# Designing a minibinder against an Enterococcus faecalis HNH endonuclease

A methionine flanked by isoleucines marks this site on the HNH endonuclease of Enterococcus faecalis. Together they form a hydrophobic patch on the target's strands, bordered by loops carrying aspartates and an arginine. The binder has 83 residues. All structures here are modelled, and each effect comes from comparing predicted interfaces rather than from measurement.

Target sequence: MKKKKNNPYKIIGDMVIMETFKNDIFIFDREDLELVLESTWCRNKSGGYLVSRREGKIVRLHRLLINAPKGYVVDHINGDILDNRKANLRIVSQKENSRNARLRKNNTTGYPGVSQKPNKRYRARIMVNRQEIALGTFDTFEEAKEARINAENKYFGAFAPHKGNLRYL

Starting binder: QKFFEQIKGKNFSKEAEEALEKLLEKIEKSKLNKKELLGLMIEVVEKISDEEEFINFLLIILRAQPSVKEIIQEVYDKYAKNQ

Predicted starting complex, target first:
């Protein structure tokens, strides 16, 4: 068996600063160092999660560290997927993960669930219970945005993302 | 440019945000030598009030100029002394 080379790291106070071999910097709690050192970490794609192969399976660092239950997802509270301190991680339902996914950078309209098609029309959609619901295709961004907001109210109520971001309190 | 966007939505004080933006502007124009980098990072640390601000600051600069790892202990020691 070939020995795996450990990722380089420094301990700074109660945290660890570690590098992938492509020089991506990530952090986690010092108390988790022994667990993290059991394998070698990289990103699963440019801008992707920290992953490792353990016992023939792909493991995501943030899920490993918080020991997430099956059927739940782990979210980064500050939106930085390279900050894996437990204080920055939370176990969330699929609904909340879908709401947060709209803030990811491949959304060219800047509004979650609303994308511009090649024909310059706008498509609105929403994820509910792991199923995508098409809300329609519209001539204007504002029409698509309105359809998205209405669906958020219908399916998420008080937790609808357009009502503000108070879930950290 | 895209590093400036990482400041948005992080709970920096106005003073810390301004100092961090100044540092990022200089890094964007050219990489800083060790002395320049340390000096400007210390200016930001003086305006940081809590650990979350410090961590966010550190991650932003590490990504903008990875050579920060060579001085990171000195920066942390200054932050810890201020606490």
């Amino acid at each position: 068996m070939k020995k795996k080379k450990n990722n380089p790291y420094k301990i700074i106070g109660d945290m660890v600063i570690m590098e992938t071999f492509k020089n991506d910097i990530f952090i986690f709690d010092r108390e988790d160092l022994e667990l993290v050192l059991e394998s070698t970490w990289c990103r699963n794609k440019s801008g992707g999660y920290l992953v490792s192969r353990r016992e023939g399976k792909i493991v995501r660092l943030h899920r490993l560290l918080i020991n997430a239950p099956k059927g739940y997802v782990v979210d980064h509270i500050n939106g930085d997927i390279l900050d894996n301190r437990k204080a920055n991680l939370r176990i969330v339902s699929q609904k909340e993960n879908s709401r947060n996914a709209r803030l990811r950078k491949n959304n060219t309209t800047g509004y979650p669930g609303v994308s511009q098609k090649p024909n310059k029309r706008y498509r609105a959609r929403i994820m509910v219970n792991r199923q995508e619901i098409a809300l329609g295709t519209f001539d204007t961004f504002e029409e698509a945005k309105e359809a998205r907001i209405n669906a958020e109210n219908k399916y998420f109520g008080a937790f609808a993302p357009h009502k503000g971001n108070l879930r950290y309190l | 440019q895209k590093f400036f966007e990482q400041i948005k939505g992080k709970n920096f004080s106005k003073e810390a945000e301004e100092a961090l933006e100044k540092l990022l502007e200089k890094i964007e124009k050219s990489k800083l030598n060790k002395k320049e980098l340390l000096g400007l990072m210390i200016e930001v640390v003086e305006k940081i009030s809590d650990e979350e601000e410090f961590i966010n600051f550190l991650l932003i600069i590490l990504r903008a100029q990875p050579s920060v790892k060579e001085i990171i202990q000195e920066v942390y020691d200054k932050y810890a002394k201020n606490q």

The binder's helix 4 lies across the patch, and helix 5 meets target I12, G13, I17 and E19. Each step mutates the incumbent, the best binder so far.

## Step 1: L59R

Against the incumbent, here the starting design, the L59R variant loses on predicted affinity. Binder L59, in helix 4, packs against target I27, whereas the arginine variant cannot be placed with confidence. A charged group is probably a poor partner for that isoleucine.

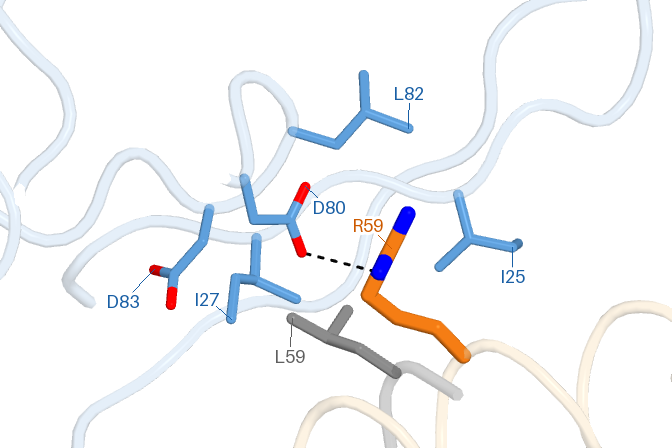
L59R beside target I25, I27, D80, L82 and D83, with the old side chain gray, the new one orange and target residues blue. Throughout, dashed lines are the polar contacts of just the one model drawn; the discussion ignores those that don't recur across predictions.

## Step 2: R63W and K69R

For the R63W and K69R variant, the interface is predicted to bind far worse. In the incumbent, R63 in helix 4 forms a salt bridge with target D80, and K69 in helix 5 both packs against and pairs with target E19. Tryptophan cannot supply a salt bridge, though arginine could. No reliable complex emerges, and the two effects cannot be separated.

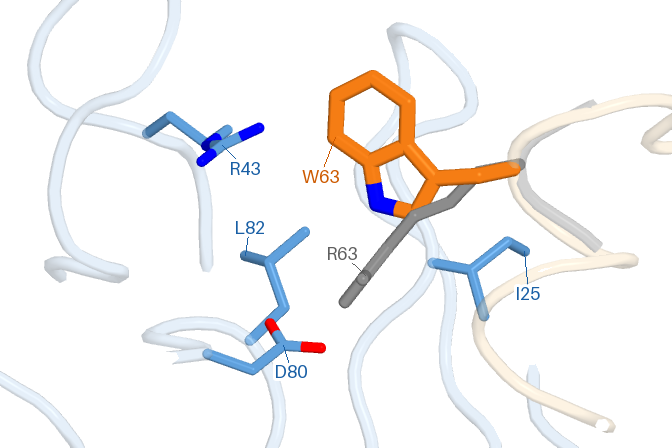
R63W, laid onto the earlier pose, with target I25, R43, D80 and L82.

## Step 3: R63K and K69R

The R63K and K69R variant is expected to engage the target far less strongly than the incumbent does. Both positions stay positive, so the bridges to target D80 and E19 remain chemically possible, yet the pose is uncertain. Conserving charge is not enough here; side-chain reach or shape may matter.

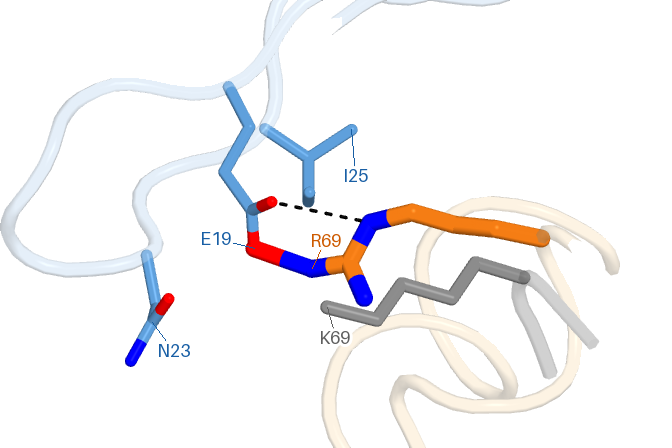
K69R with target E19, N23 and I25.

## Step 4: K10R, L62V and R63L

Against the incumbent, the K10R, L62V and R63L variant loses heavily on predicted affinity. Binder K10, in a loop, hydrogen-bonds to the backbone of target N78, and L62 in helix 4 rests on target I17 and I25. Valine may fall short of those isoleucines, and leucine cannot pair with target D80. Without a dependable pose, no single cause stands out.

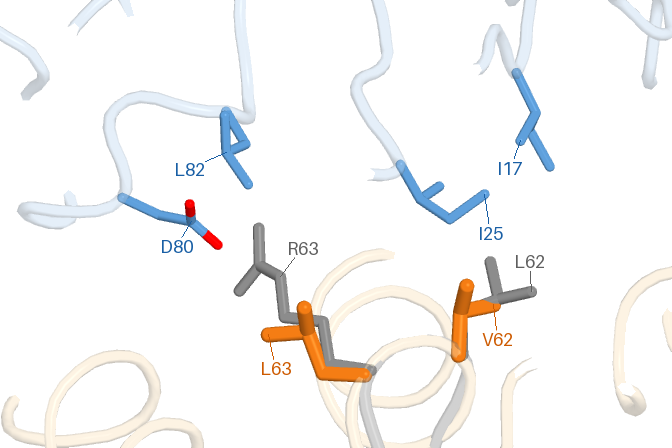
R63L and L62V, laid onto the earlier pose, with target I17, I25, D80 and L82.

## Step 5: L59I and R63I

With L59I and R63I, modelled binding is far worse, and the binder has no well-defined placement. The mutations alter the side chain on target I27 and remove the charge facing target D80. Both add beta-branched residues to helix 4, which may suit its geometry less well.

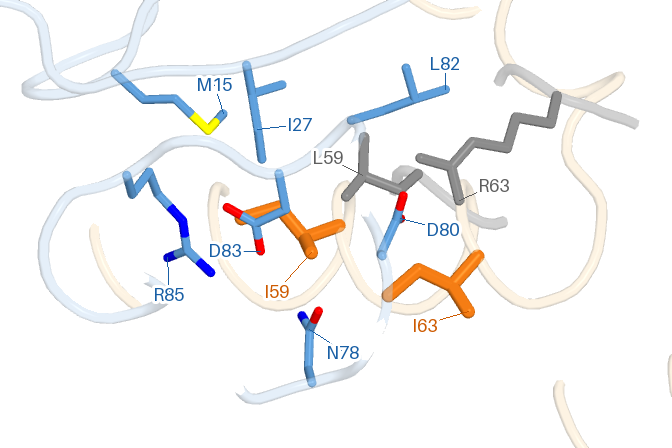
L59I and R63I with target M15, I27, N78, D80, L82, D83 and R85.

## Step 6: K10D, L62D and K69R

The K10D, L62D and K69R variant engages the target far less strongly than the incumbent in the prediction, with no trustworthy pose. One aspartate replaces the leucine on target I17 and I25, and the other replaces the lysine at target N78, near acidic D80. Both seem ill-suited. This variant shares K69R with two earlier ones, but that mutation is never tested alone.

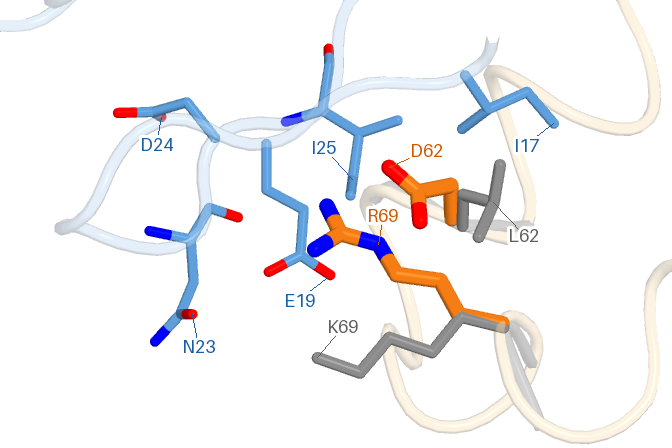
K69R and L62D, laid onto the earlier pose, with target I17, E19, N23, D24 and I25.

## Step 7: E52K, L58G and Y76N

Against the incumbent, the E52K, L58G and Y76N variant loses by a wide margin on computed affinity. In helix 4, E52 pairs with target R85 while lying near the like-charged target D83, and L58 grazes target M15 and I17. Y76, in helix 5, covers target I12 and G13. The variant's placement is unresolved. Lysine could repel target R85, glycine could loosen the helix, and asparagine offers little packing surface.

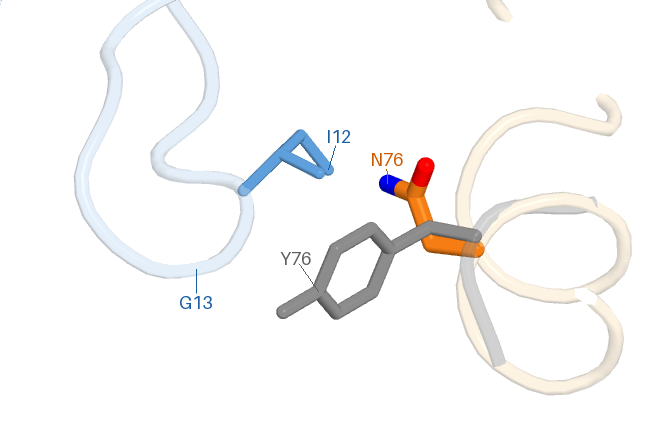
Y76N, laid onto the earlier pose, with target I12 and G13.

## Step 8: E52N and Y76L

For the E52N and Y76L variant, predicted binding is far worse, again without a settled pose. Asparagine is neutral and shorter than glutamate, so it may not reach target R85. Leucine lacks the flat ring that lies over target I12 and G13. Either change could be responsible.

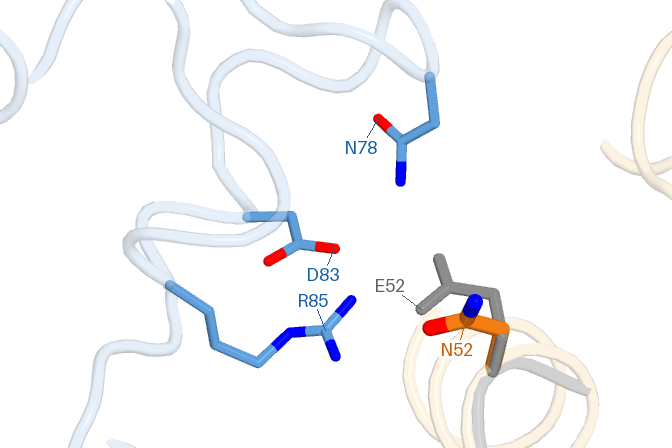
E52N, laid onto the earlier pose, with target N78, D83 and R85.

## Step 9: I55A

The I55A variant is predicted to engage the target more strongly than the incumbent does. Binder I55, in helix 4, packs against target M15 and R85; alanine keeps only R85. Binder F54 now reaches target M15, N56 hydrogen-bonds to target N78, and L59 gains target I25, although I72 loses target I17. The smaller side chain seems to let its neighbours settle onto the surface. I55A is carried forward.

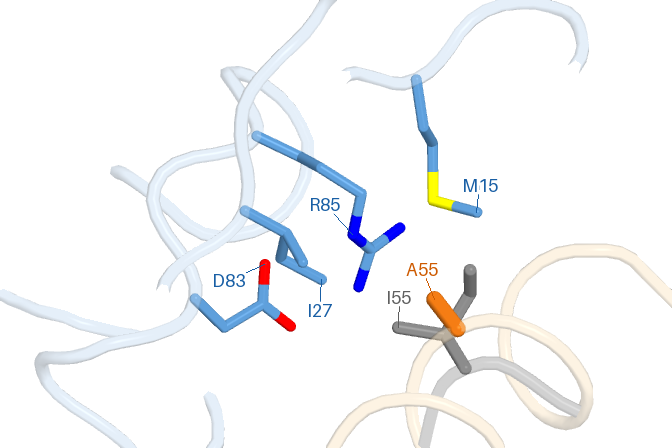
I55A with target M15, I27, D83 and R85.

## Step 10: K10S

Against the new incumbent, the K10S variant loses heavily on predicted affinity. Binder K10 only brushes target N78 and D80 at this stage, and serine makes no lasting contact. Binder E52 and A55 also lose their hold on target R85. A long, positive side chain may help orient the binder, but its faint contacts do not explain so large a drop.

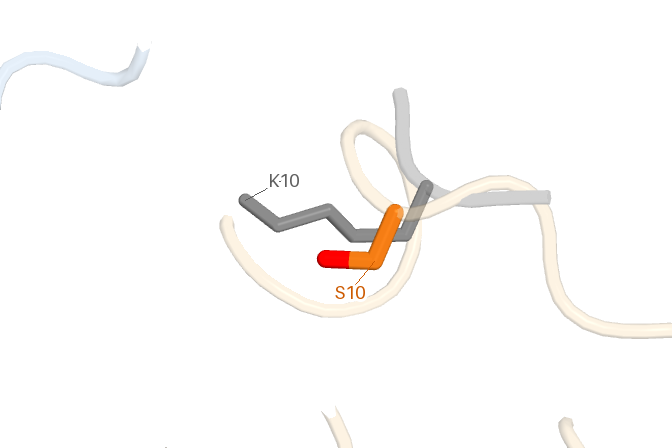
K10S, with the old binder laid onto the new pose and no target residue close enough to draw.

## Step 11: E52Q and K69L

For the E52Q and K69L variant, the interface is predicted to bind better. Glutamine trades the salt bridge with target R85 for a hydrogen bond, and no longer puts a negative charge beside target D83. L69 gives up the bridge to target E19, packs on target I17 and makes a backbone hydrogen bond to target K10. Less repulsion and more hydrophobic packing could each contribute. Both mutations join the incumbent.

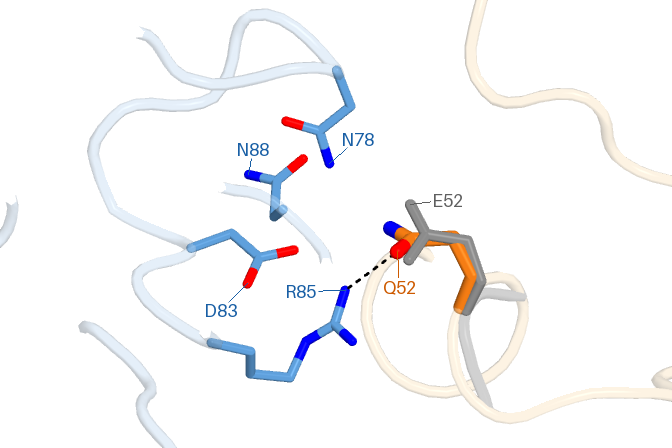
E52Q, with the old binder laid onto the new pose, beside target N78, D83, R85 and N88.

## Step 12: L58V, I60V and V68A

The L58V, I60V and V68A variant is expected to engage the target more strongly than the incumbent does. V58 packs against target M15 and I17, which leucine only skims. Positions 60, in helix 4, and 68, in helix 5, have no steady target contact before or after, but may affect how the helices sit. Binder K10 gains a salt bridge with target D80 and L69 packs on target K10, while binder E51 approaches the like-charged target D14. All three mutations are kept, with the credit undivided.

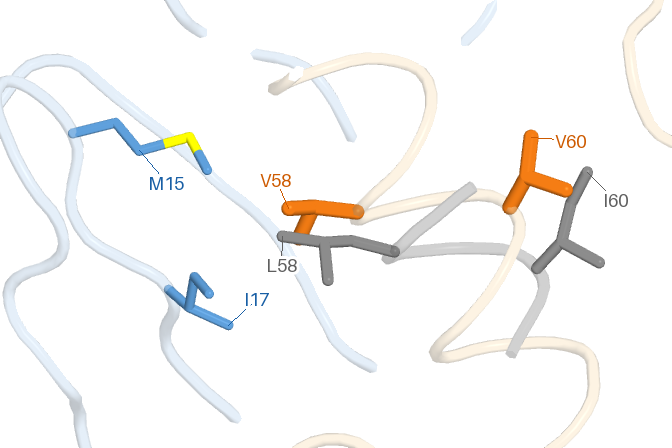
L58V and I60V with target M15 and I17.

## Step 13: K8R, R63L and I72M

Against the incumbent, the K8R, R63L and I72M variant roughly ties on predicted affinity. Loop position 8 loses a faint touch on target N78, L63 drops the bridge to target D80, and M72 in helix 5 keeps target I12 but not I17. The pose shifts, perhaps in compensation: Q52 hydrogen-bonds to target D83, L59 packs on target L82, and L69 makes a backbone hydrogen bond to target K10. The R63 bridge thus appears dispensable in this setting. The incumbent stays.

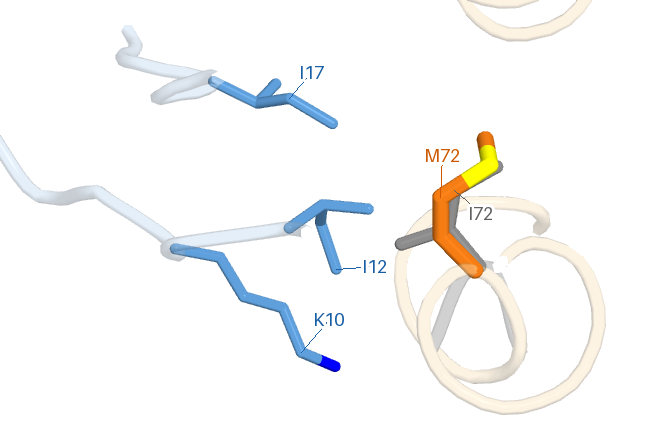
I72M with target K10, I12 and I17.

## Step 14: G9A

For the G9A variant, modelled binding is worse. Binder G9, in a loop, lightly touches target N78. Alanine instead packs on target Y111, outside the site, and binder E17 comes near the like-charged target E142. These contacts suggest a different placement, possibly because the loop needs glycine's backbone freedom.

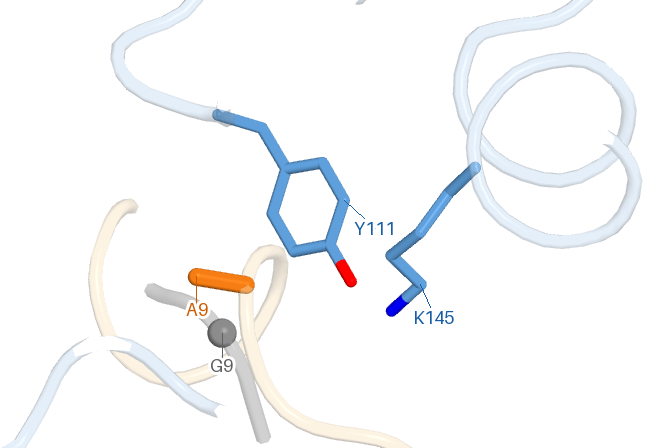
G9A, with the old binder laid onto the new pose, beside target Y111 and K145.

## Step 15: A55V and V58A

The A55V and V58A variant is predicted to engage the target far less strongly than the incumbent does. Position 55 moves from target R85 to M15, while A58 loses target M15 and I17. The pose shifts, separating binder K10 from target D80, F54 from target M15 and L59 from target D83. Added bulk at 55 and lost packing at 58 may both unseat helix 4.

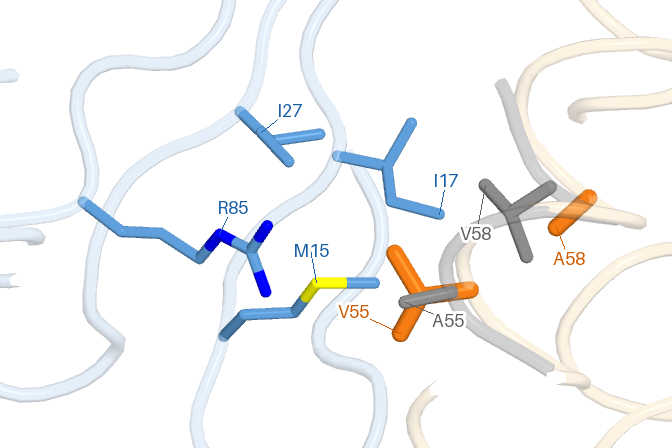
A55V and V58A, with the old binder laid onto the new pose, beside target M15, I17, I27 and R85.

## Step 16: V58S, Q73Y and Y76Q

Against the incumbent, the V58S, Q73Y and Y76Q variant loses heavily on computed affinity. S58 leaves target M15 and hardly reaches I17. In helix 5, Q73 touches target I12, whereas Y73 spreads over target K10, I11 and I12 and hydrogen-bonds to the I11 backbone. Q76 keeps target I12 but loses G13. In the shifted pose, A55 swaps target R85 for M15, F54 leaves target M15, and E51 moves away from target D14. The new tyrosine contacts apparently cannot offset the lost packing.

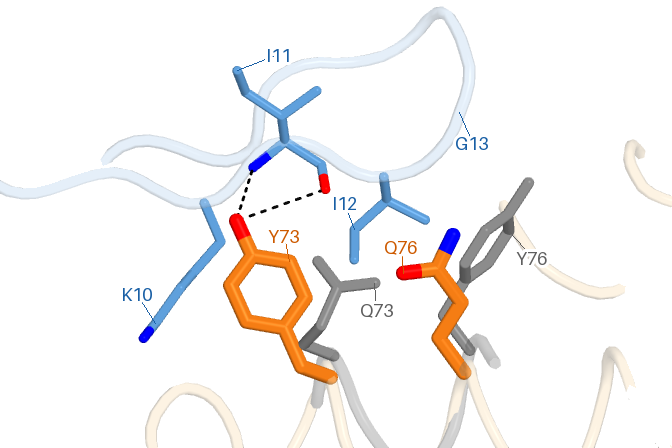
Q73Y and Y76Q with target K10, I11, I12 and G13.

## What the target favors

The best design comes from step 12 and carries E52Q, I55A, L58V, I60V, V68A and K69L. Its modelled interface is confident, and it is predicted to bind far better than the start.

Final binder: QKFFEQIKGKNFSKEAEEALEKLLEKIEKSKLNKKELLGLMIEVVEKISDEQEFANFVLVILRAQPSALEIIQEVYDKYAKNQ

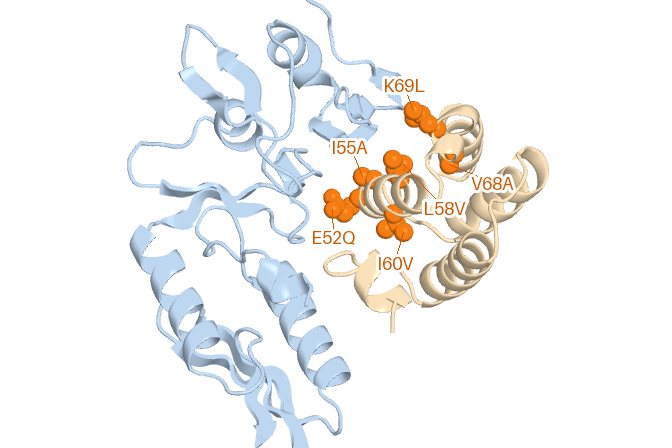
The final complex, with the target pale blue, the binder pale orange and side chains that differ from the start as orange spheres.

The predictions favor close hydrophobic packing over the target's strands. Binder F54 and V58 cover target M15, L59 covers target I27, and L62 spans target I17 and I25. From helix 5, L69 and I72 meet target I17, while I72, Q73 and Y76 surround target I12. Size matters: the models prefer a small alanine at 55, against target R85, and a compact valine appears to suit 58.

At the rim, the predictions favor a neutral hydrogen-bonding glutamine at 52, between target D83 and R85, along with glycine at binder position 9 and lysine at 10, which pairs with target D80. Binder R63 also pairs with target D80, though one variant does about as well without it.

The clearest changes to avoid, each tested alone, are arginine at 59, alanine at 9 and serine at 10. Combined mutations also argue, less directly, against shortening L62, reducing 58 below valine, placing arginine at 69 or removing the ring at 76.